Interviewer: The target is a DUF4406 domain-containing protein from Treponema peruense: MIDYALAYLVERASEKRKKTVYISGQITGLDEGEYKALFNKAEDVLRQFGYEPVNPATLDETENTKNWSWHDYMKRDIKLICDCDYIYLLPNWRNSKGATFEYMIADALNIPCLNIQDVQEALG

The starting binder is a nanobody, numbered sequentially along its chain: QVQLVESGGGLVQAGGSLRLSCAASGFTFSTEPMAWYRQAPGKEREWVAAIGTDGSTAKYADSVKGRFTISRDNAKNTVYLQMNSLKPEDTAVYYCYVLDRRKYWGQGTQVTVSA

Modelled complex:
Amino acid sequence: MIDYALAYLVERASEKRKKTVYISGQITGLDEGEYKALFNKAEDVLRQFGYEPVNPATLDETENTKNWSWHDYMKRDIKLICDCDYIYLLPNWRNSKGATFEYMIADALNIPCLNIQDVQEALG
Amino acid sequence: QVQLVESGGGLVQAGGSLRLSCAASGFTFSTEPMAWYRQAPGKEREWVAAIGTDGSTAKYADSVKGRFTISRDNAKNTVYLQMNSLKPEDTAVYYCYVLDRRKYWGQGTQVTVSA
Repeated sequence: MIDYALAYLVERASEKRKKTVYISGQITGLDEGEYKALFNKAEDVLRQFGYEPVNPATLDETENTKNWSWHDYMKRDIKLICDCDYIYLLPNWRNSKGATFEYMIADALNIPCLNIQDVQEALG
Repeated sequence: QVQLVESGGGLVQAGGSLRLSCAASGFTFSTEPMAWYRQAPGKEREWVAAIGTDGSTAKYADSVKGRFTISRDNAKNTVYLQMNSLKPEDTAVYYCYVLDRRKYWGQGTQVTVSA
């Protein structure tokens, strides 16, 4: 009986929640200031439209990642993608092995990609 | 299951106004941003305006800034495009758009602006 009430509350919350969007793009090959600016700009735009962005470039500030390999980051990021409603690809994504894998995983999981032109054109 | 139905198009003289409506169903309207696109004869479909989930953020193509206003009513599951100071170059089929797991388009409504 309690599980019916809980299921109803979860369903109601899910109907109203913001859509989550994983931000994917180049990190390797850019300095920290450069890639953080690109990811953070995308995050700000996505929030303005009412999405809930998932920005991997800033998660390192809240996690102990000093000893992480590239594979540790990929595992964390794949888990994040699996829980997101959409993926957003920064314009430089094709320059990144990690972002390319993220796109292929999202595509295989039927996680839609926000069209870069849709968001970029909306920004003007 | 997603349906977008545009209405409000028609023939109007240059300098006139029209208000387009898009009735949406088959998805949770209040959690998705919405947009308007248009397609003129012989041209590619182009973005016109977009609006965030709560209606507080709106963006416009340069060609329509100051003349067009996008709005939404989440209680009625409807998005609007108020078009003022219409020009012949605004002549096009206007489409409502949403991304809800895939791209969805309405059937379009024709707007024709006579000189």

How does it sit?

Designer: All structures and outcomes here are computed, and none is experimentally confirmed. Binder P33, A50 and K59 surround target F49, while binder T53 hydrogen-bonds to it, backbone to backbone. Binder E32 forms a salt bridge with target K19, and binder L99 rests against target L114.

Interviewer: What happens with the binder changes E32→D, D100→Y and R101→L?

Designer: They are predicted to weaken binding, with no reliable pose. The shorter aspartate may struggle to reach target K19 and Y86 as glutamate does, though that change isn't isolated.

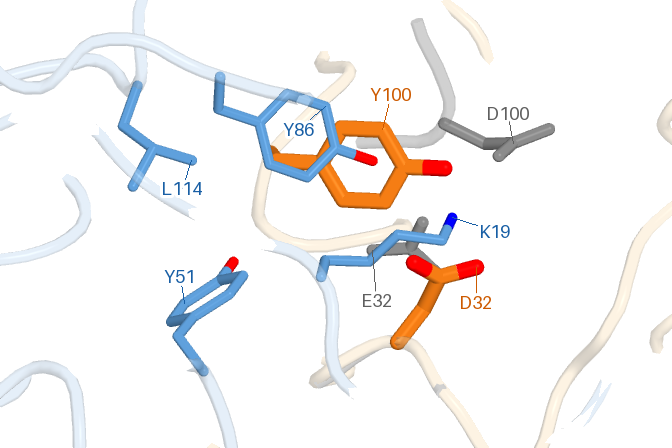
D100→Y and E32→D overlaid on the earlier pose near target K19 and Y86, with old side chains gray, new ones orange and target residues blue. In every panel, a dashed line is a polar contact in that particular model; a bond that most other predictions lack is treated as absent in the text.

Interviewer: And G52→I with R101→N?

Designer: Predicted binding weakens sharply, and placement is uncertain. Both original residues only graze the target, but binder G52 lies beside target F49, where a branched side chain may not fit.

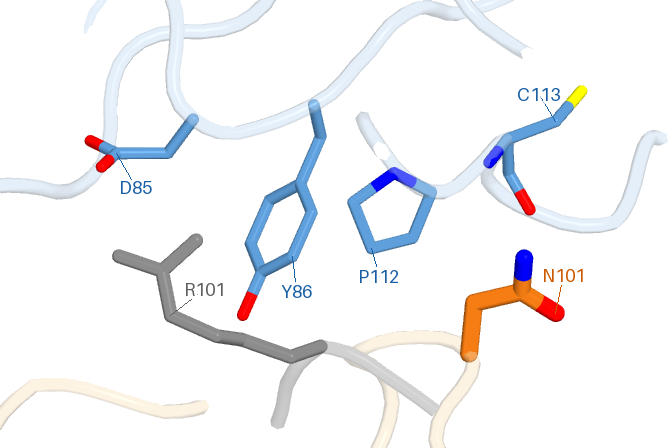
R101→N overlaid on the earlier pose near target Y86 and P112.

Interviewer: What about K59→I and K103→W?

Designer: This variant is predicted to weaken binding greatly. Binder K59 lies against target F49, and binder K103 skims target N115. Without a dependable new pose, the cause stays open.

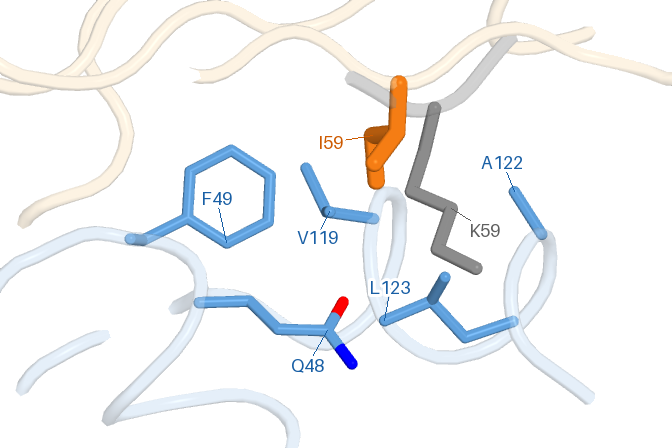
K59→I near target Q48, F49 and A122.

Interviewer: How do P33→M, T53→A and D100→Y fare?

Designer: Together they weaken predicted binding. Methionine keeps proline's contacts with target F49 and Y51. Alanine retains the backbone bond but loses its packing against target G50, and binder E32 loses its salt bridge. Either loss could matter.

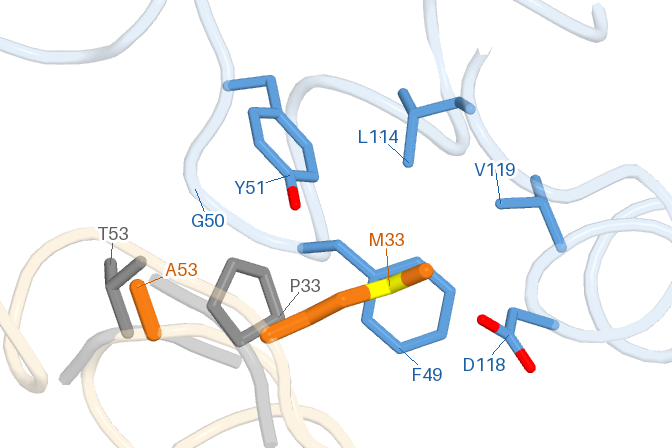
P33→M and T53→A near target F49, G50 and Y51.

Interviewer: And T57→D, L99→I and D100→L?

Designer: Binding is predicted to weaken severely, with no settled pose. Binder T57 hydrogen-bonds to the backbone of target Q48, and aspartate, lacking a hydroxyl donor, may be unable to replace it.

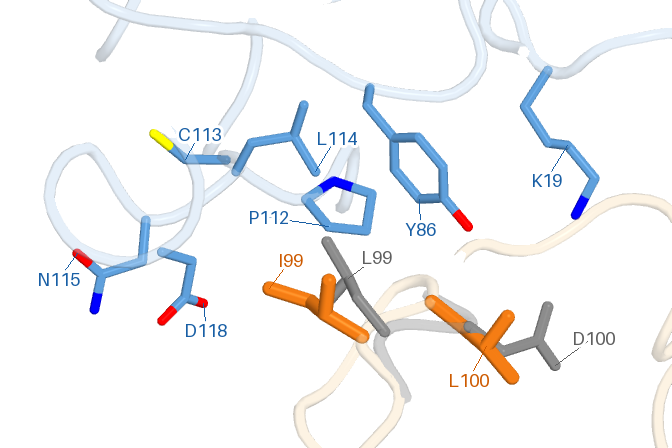
L99→I and D100→L overlaid on the earlier pose near target Y86, P112 and L114.

Interviewer: What does T31→S with P33→M do?

Designer: It is predicted to strengthen binding, so this variant replaces the start as the current lead. Serine keeps threonine's packing against target K19 but not K16. Methionine lies against target F49 and Y51 and adds a backbone hydrogen bond to the latter, plausibly because it has the amide hydrogen that proline lacks. Binder E32 also gains a bond to target Y51, and binder T57 now meets target F49.

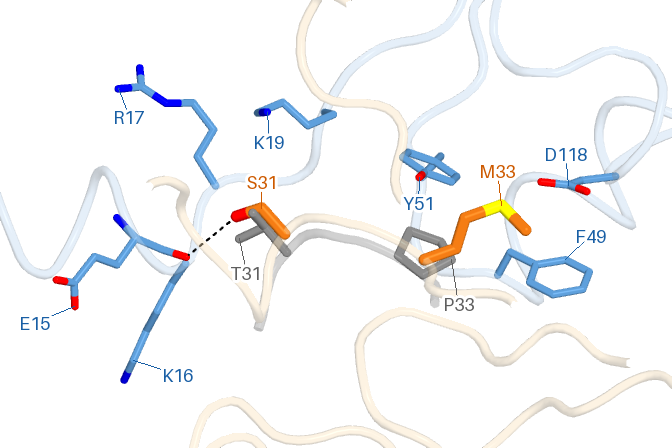
P33→M and T31→S near target K19, F49 and Y51.

Interviewer: From there, what about T57→R and L99→I?

Designer: Predicted binding weakens greatly, leaving no trustworthy pose. In the current lead, binder L99 nestles among target Y86, P112 and L114, and binder T57 against target Q48 and F49. Either fit could be disturbed.

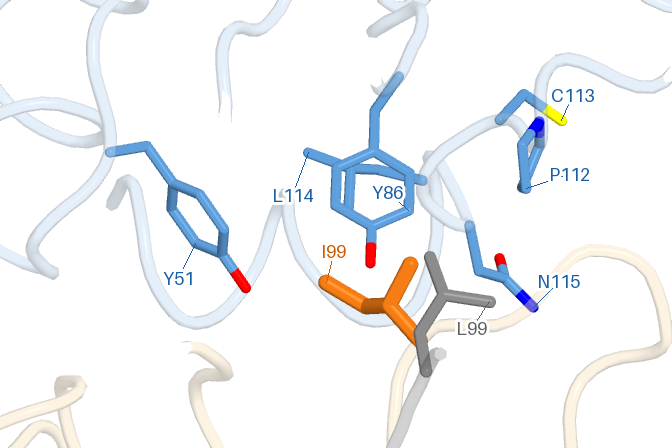
L99→I near target Y86, P112 and L114.

Interviewer: And M33→F, I51→F and T53→S?

Designer: They are predicted to weaken binding markedly, and the pose is unresolved. A rigid ring may fit against target F49 and Y51 less easily than flexible methionine, but the other changes cloud that reading.

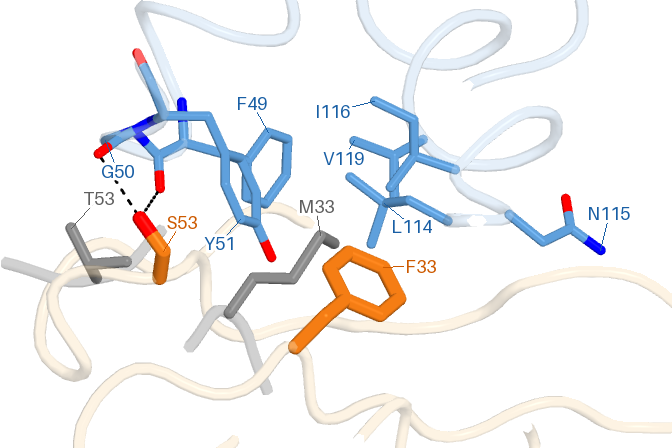
M33→F and T53→S near target F49, G50 and Y51.

Interviewer: How about M33→I with T53→L?

Designer: Modelled binding weakens steeply, without a clear pose. Both original residues make backbone bonds to the target stretch from F49 to Y51, and differently shaped side chains might spoil that close approach.

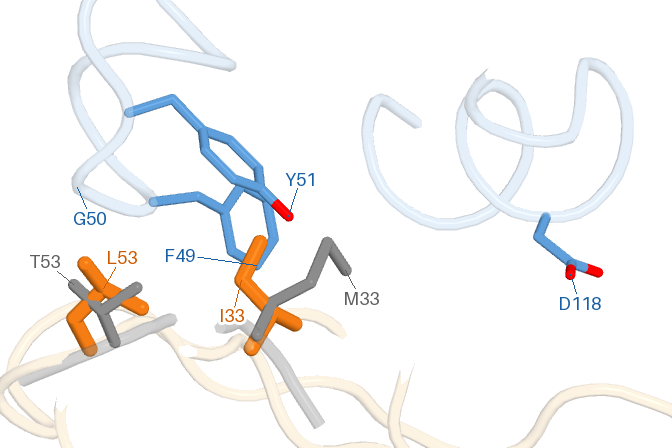
M33→I and T53→L near target F49, G50 and Y51.

Interviewer: What comes of E32→V and G52→W?

Designer: A large predicted weakening of binding, with no credible placement. Valine cannot reproduce glutamate's polar bonds to target K19, Y51 and Y86, and tryptophan may crowd target F49.

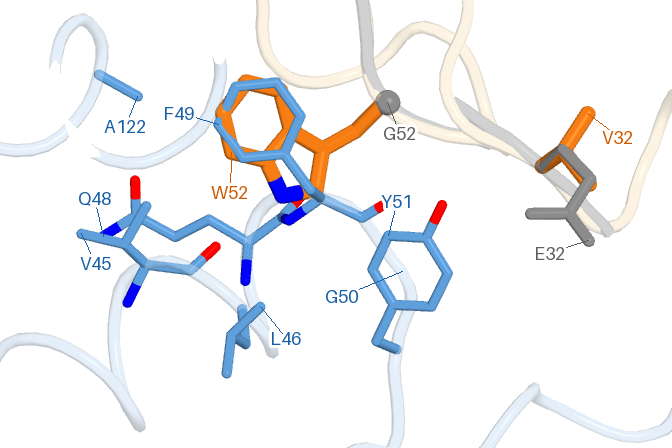
G52→W and E32→V overlaid on the earlier pose near target F49 and Y51.

Interviewer: And G52→D with T53→V?

Designer: Binding is expected to weaken greatly, and the pose is uncertain. Aspartate would put a charge beside the hydrophobic ring of target F49, while valine removes threonine's hydroxyl near target G50. Either might be costly.

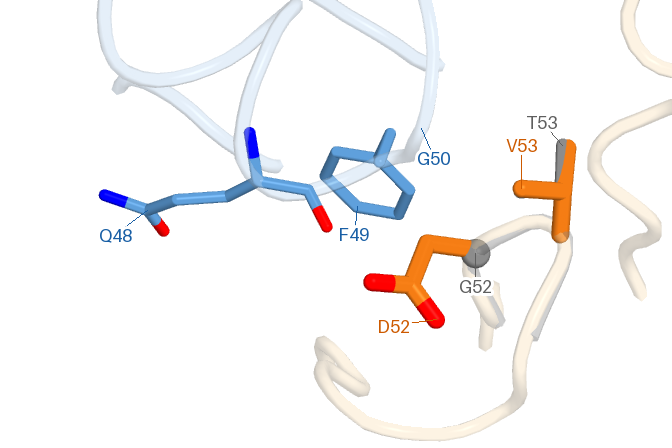
T53→V and G52→D overlaid on the earlier pose near target Q48, F49 and G50.

Interviewer: What about S30→G and L99→I?

Designer: Predicted binding is about unchanged, and the current lead stays. Binder position 30 makes no lasting contact either way. Isoleucine keeps target L114 but loses leucine's contacts with target Y86 and P112, apparently at little cost. That suggests the earlier variants containing L99→I suffer mainly from their other changes, which both times involve binder T57.

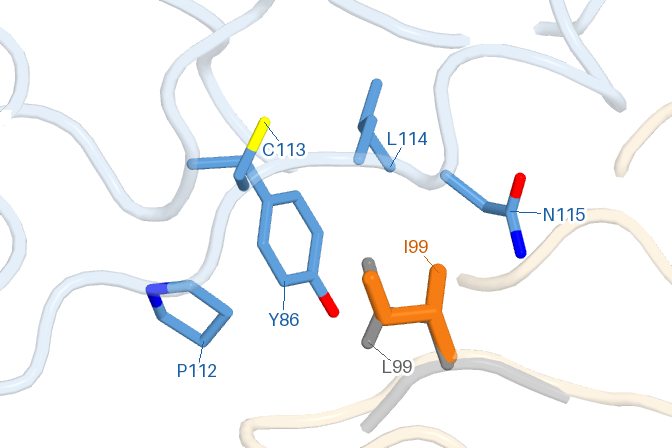
L99→I near target Y86, P112 and L114.

Interviewer: How do E32→Y, K59→R and R101→K fare?

Designer: They strengthen predicted binding, and all enter the current lead. Tyrosine gives up glutamate's salt bridge and its bonds to target Y51 and Y86, instead lying against target K19 and hydrogen-bonding to it, while binder S31 loses its packing there. Arginine preserves lysine's contacts with target F49 and A122 and adds a hydrogen bond to target Q48, perhaps through its longer reach. Binder position 101 stays peripheral. No single change can take the credit.

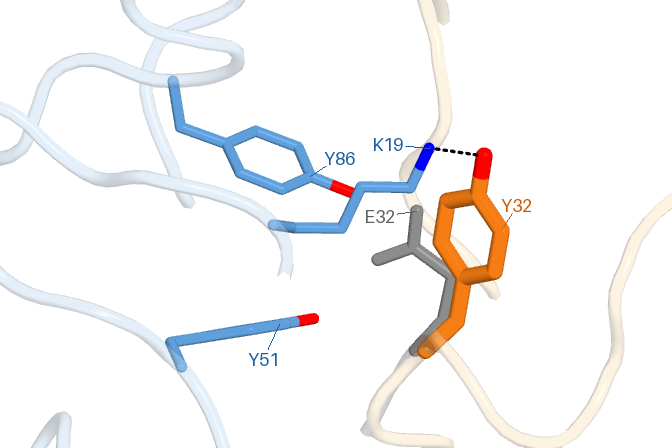
E32→Y near target K19, Y51 and Y86.

Interviewer: And I51→F with Y97→L?

Designer: That pair is predicted to weaken binding drastically, with no reliable pose. The contacts don't explain it: in the current lead, binder I51 only brushes target F49, and binder Y97 has no consistent target partner.

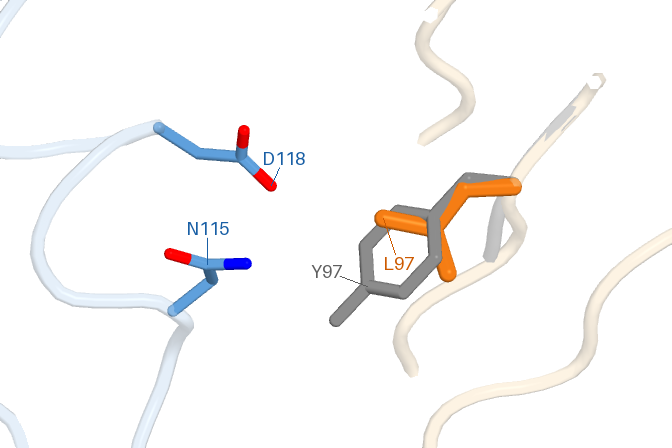
Y97→L overlaid on the earlier pose near target N115 and D118.

Interviewer: What do T28→D and D100→T do?

Designer: Binding is predicted to strengthen, and the current lead takes both. Binder position 28, previously unengaged, forms a salt bridge with target K16, while binder position 100 still only skims target Y86 and P112. Binder S30 also gains a hydrogen bond to target K16, and binder Y32 settles against target Y86. Charge pairing is a plausible explanation, though the changes aren't separated.

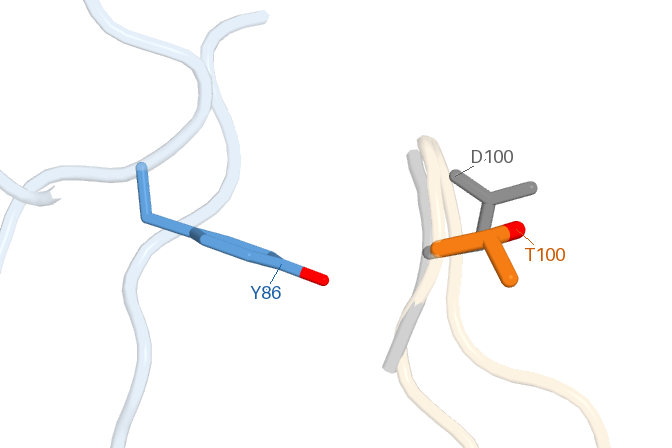
D100→T near target Y86.

Interviewer: How about S31→A and L99→F?

Designer: They are predicted to weaken binding. Alanine sits more snugly against target K19 than serine does. Phenylalanine keeps target Y86 and L114 but trades target P112 for C113, and binder T100 gains a backbone bond to target Y86. These contacts offer no clear reason for the decline.

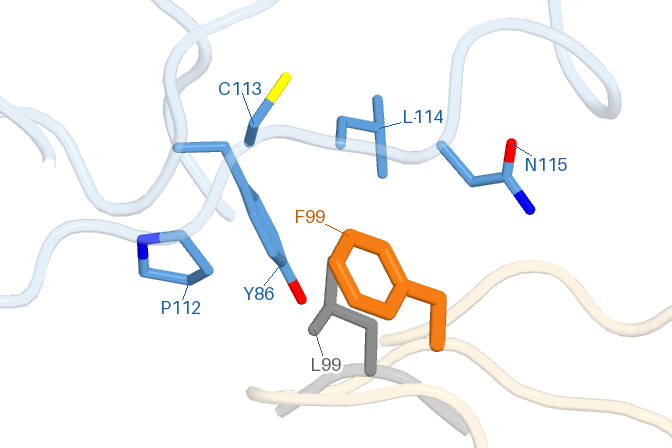
L99→F near target Y86, P112, C113 and L114.

Interviewer: And S31→R with G52→V?

Designer: Predicted binding weakens sharply, leaving the placement unclear. Serine lightly touches target K16 and K19, which might repel arginine, and valine may lack room where glycine approaches target F49.

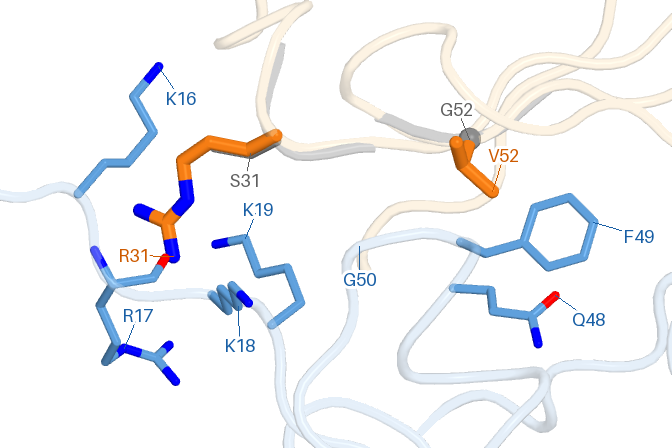
S31→R and G52→V overlaid on the earlier pose near target K16, K19 and F49.

Interviewer: Which design comes out best overall?

Designer: The one carrying T28→D, T31→S, E32→Y, P33→M, K59→R, D100→T and R101→K, which together are predicted to strengthen binding greatly over the start. Its sequence is: QVQLVESGGGLVQAGGSLRLSCAASGFDFSSYMMAWYRQAPGKEREWVAAIGTDGSTARYADSVKGRFTISRDNAKNTVYLQMNSLKPEDTAVYYCYVLTKRKYWGQGTQVTVSA

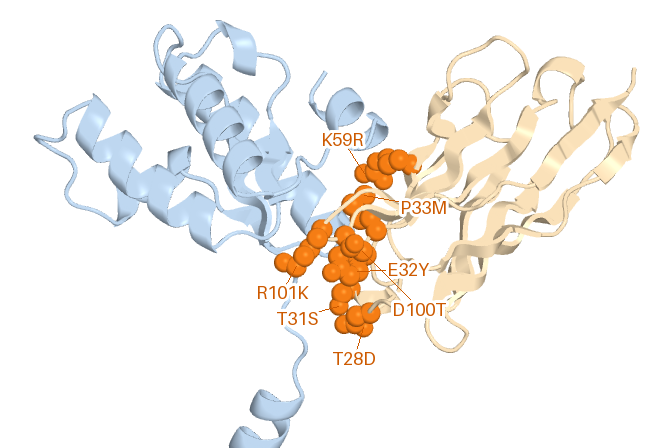
The whole final complex, with the target pale blue, the binder pale orange and side chains that differ from the start as orange spheres.

Interviewer: What does this target want from a binder?

Designer: The predictions favor close packing and backbone hydrogen bonds along target Q48 to Y51. In the confidently modelled final interface, the binder supplies these through flexible M33 and compact T53 and T57, while its long R59 lies against target F49 and bonds to target Q48.

The target's lysines suit polar partners: acidic binder D28 and the small, polar S30 meet target K16, and binder Y32 offers target K19 both packing and a hydrogen bond, so a salt bridge there seems optional. Binder position 99 favors an aliphatic side chain against target L114, with isoleucine apparently tolerated in place of leucine. The binder's framework W47 adds packing against target Q117 and D118.

As for what to avoid, every variant replacing binder I51, G52, T53 or T57 weakens predicted binding, as do those with phenylalanine or isoleucine at 33, or phenylalanine at 99. All come with other changes, so individual blame is uncertain. Still, the predictions favor keeping that part of the binder's CDR2 loop compact, especially the glycine beside target F49.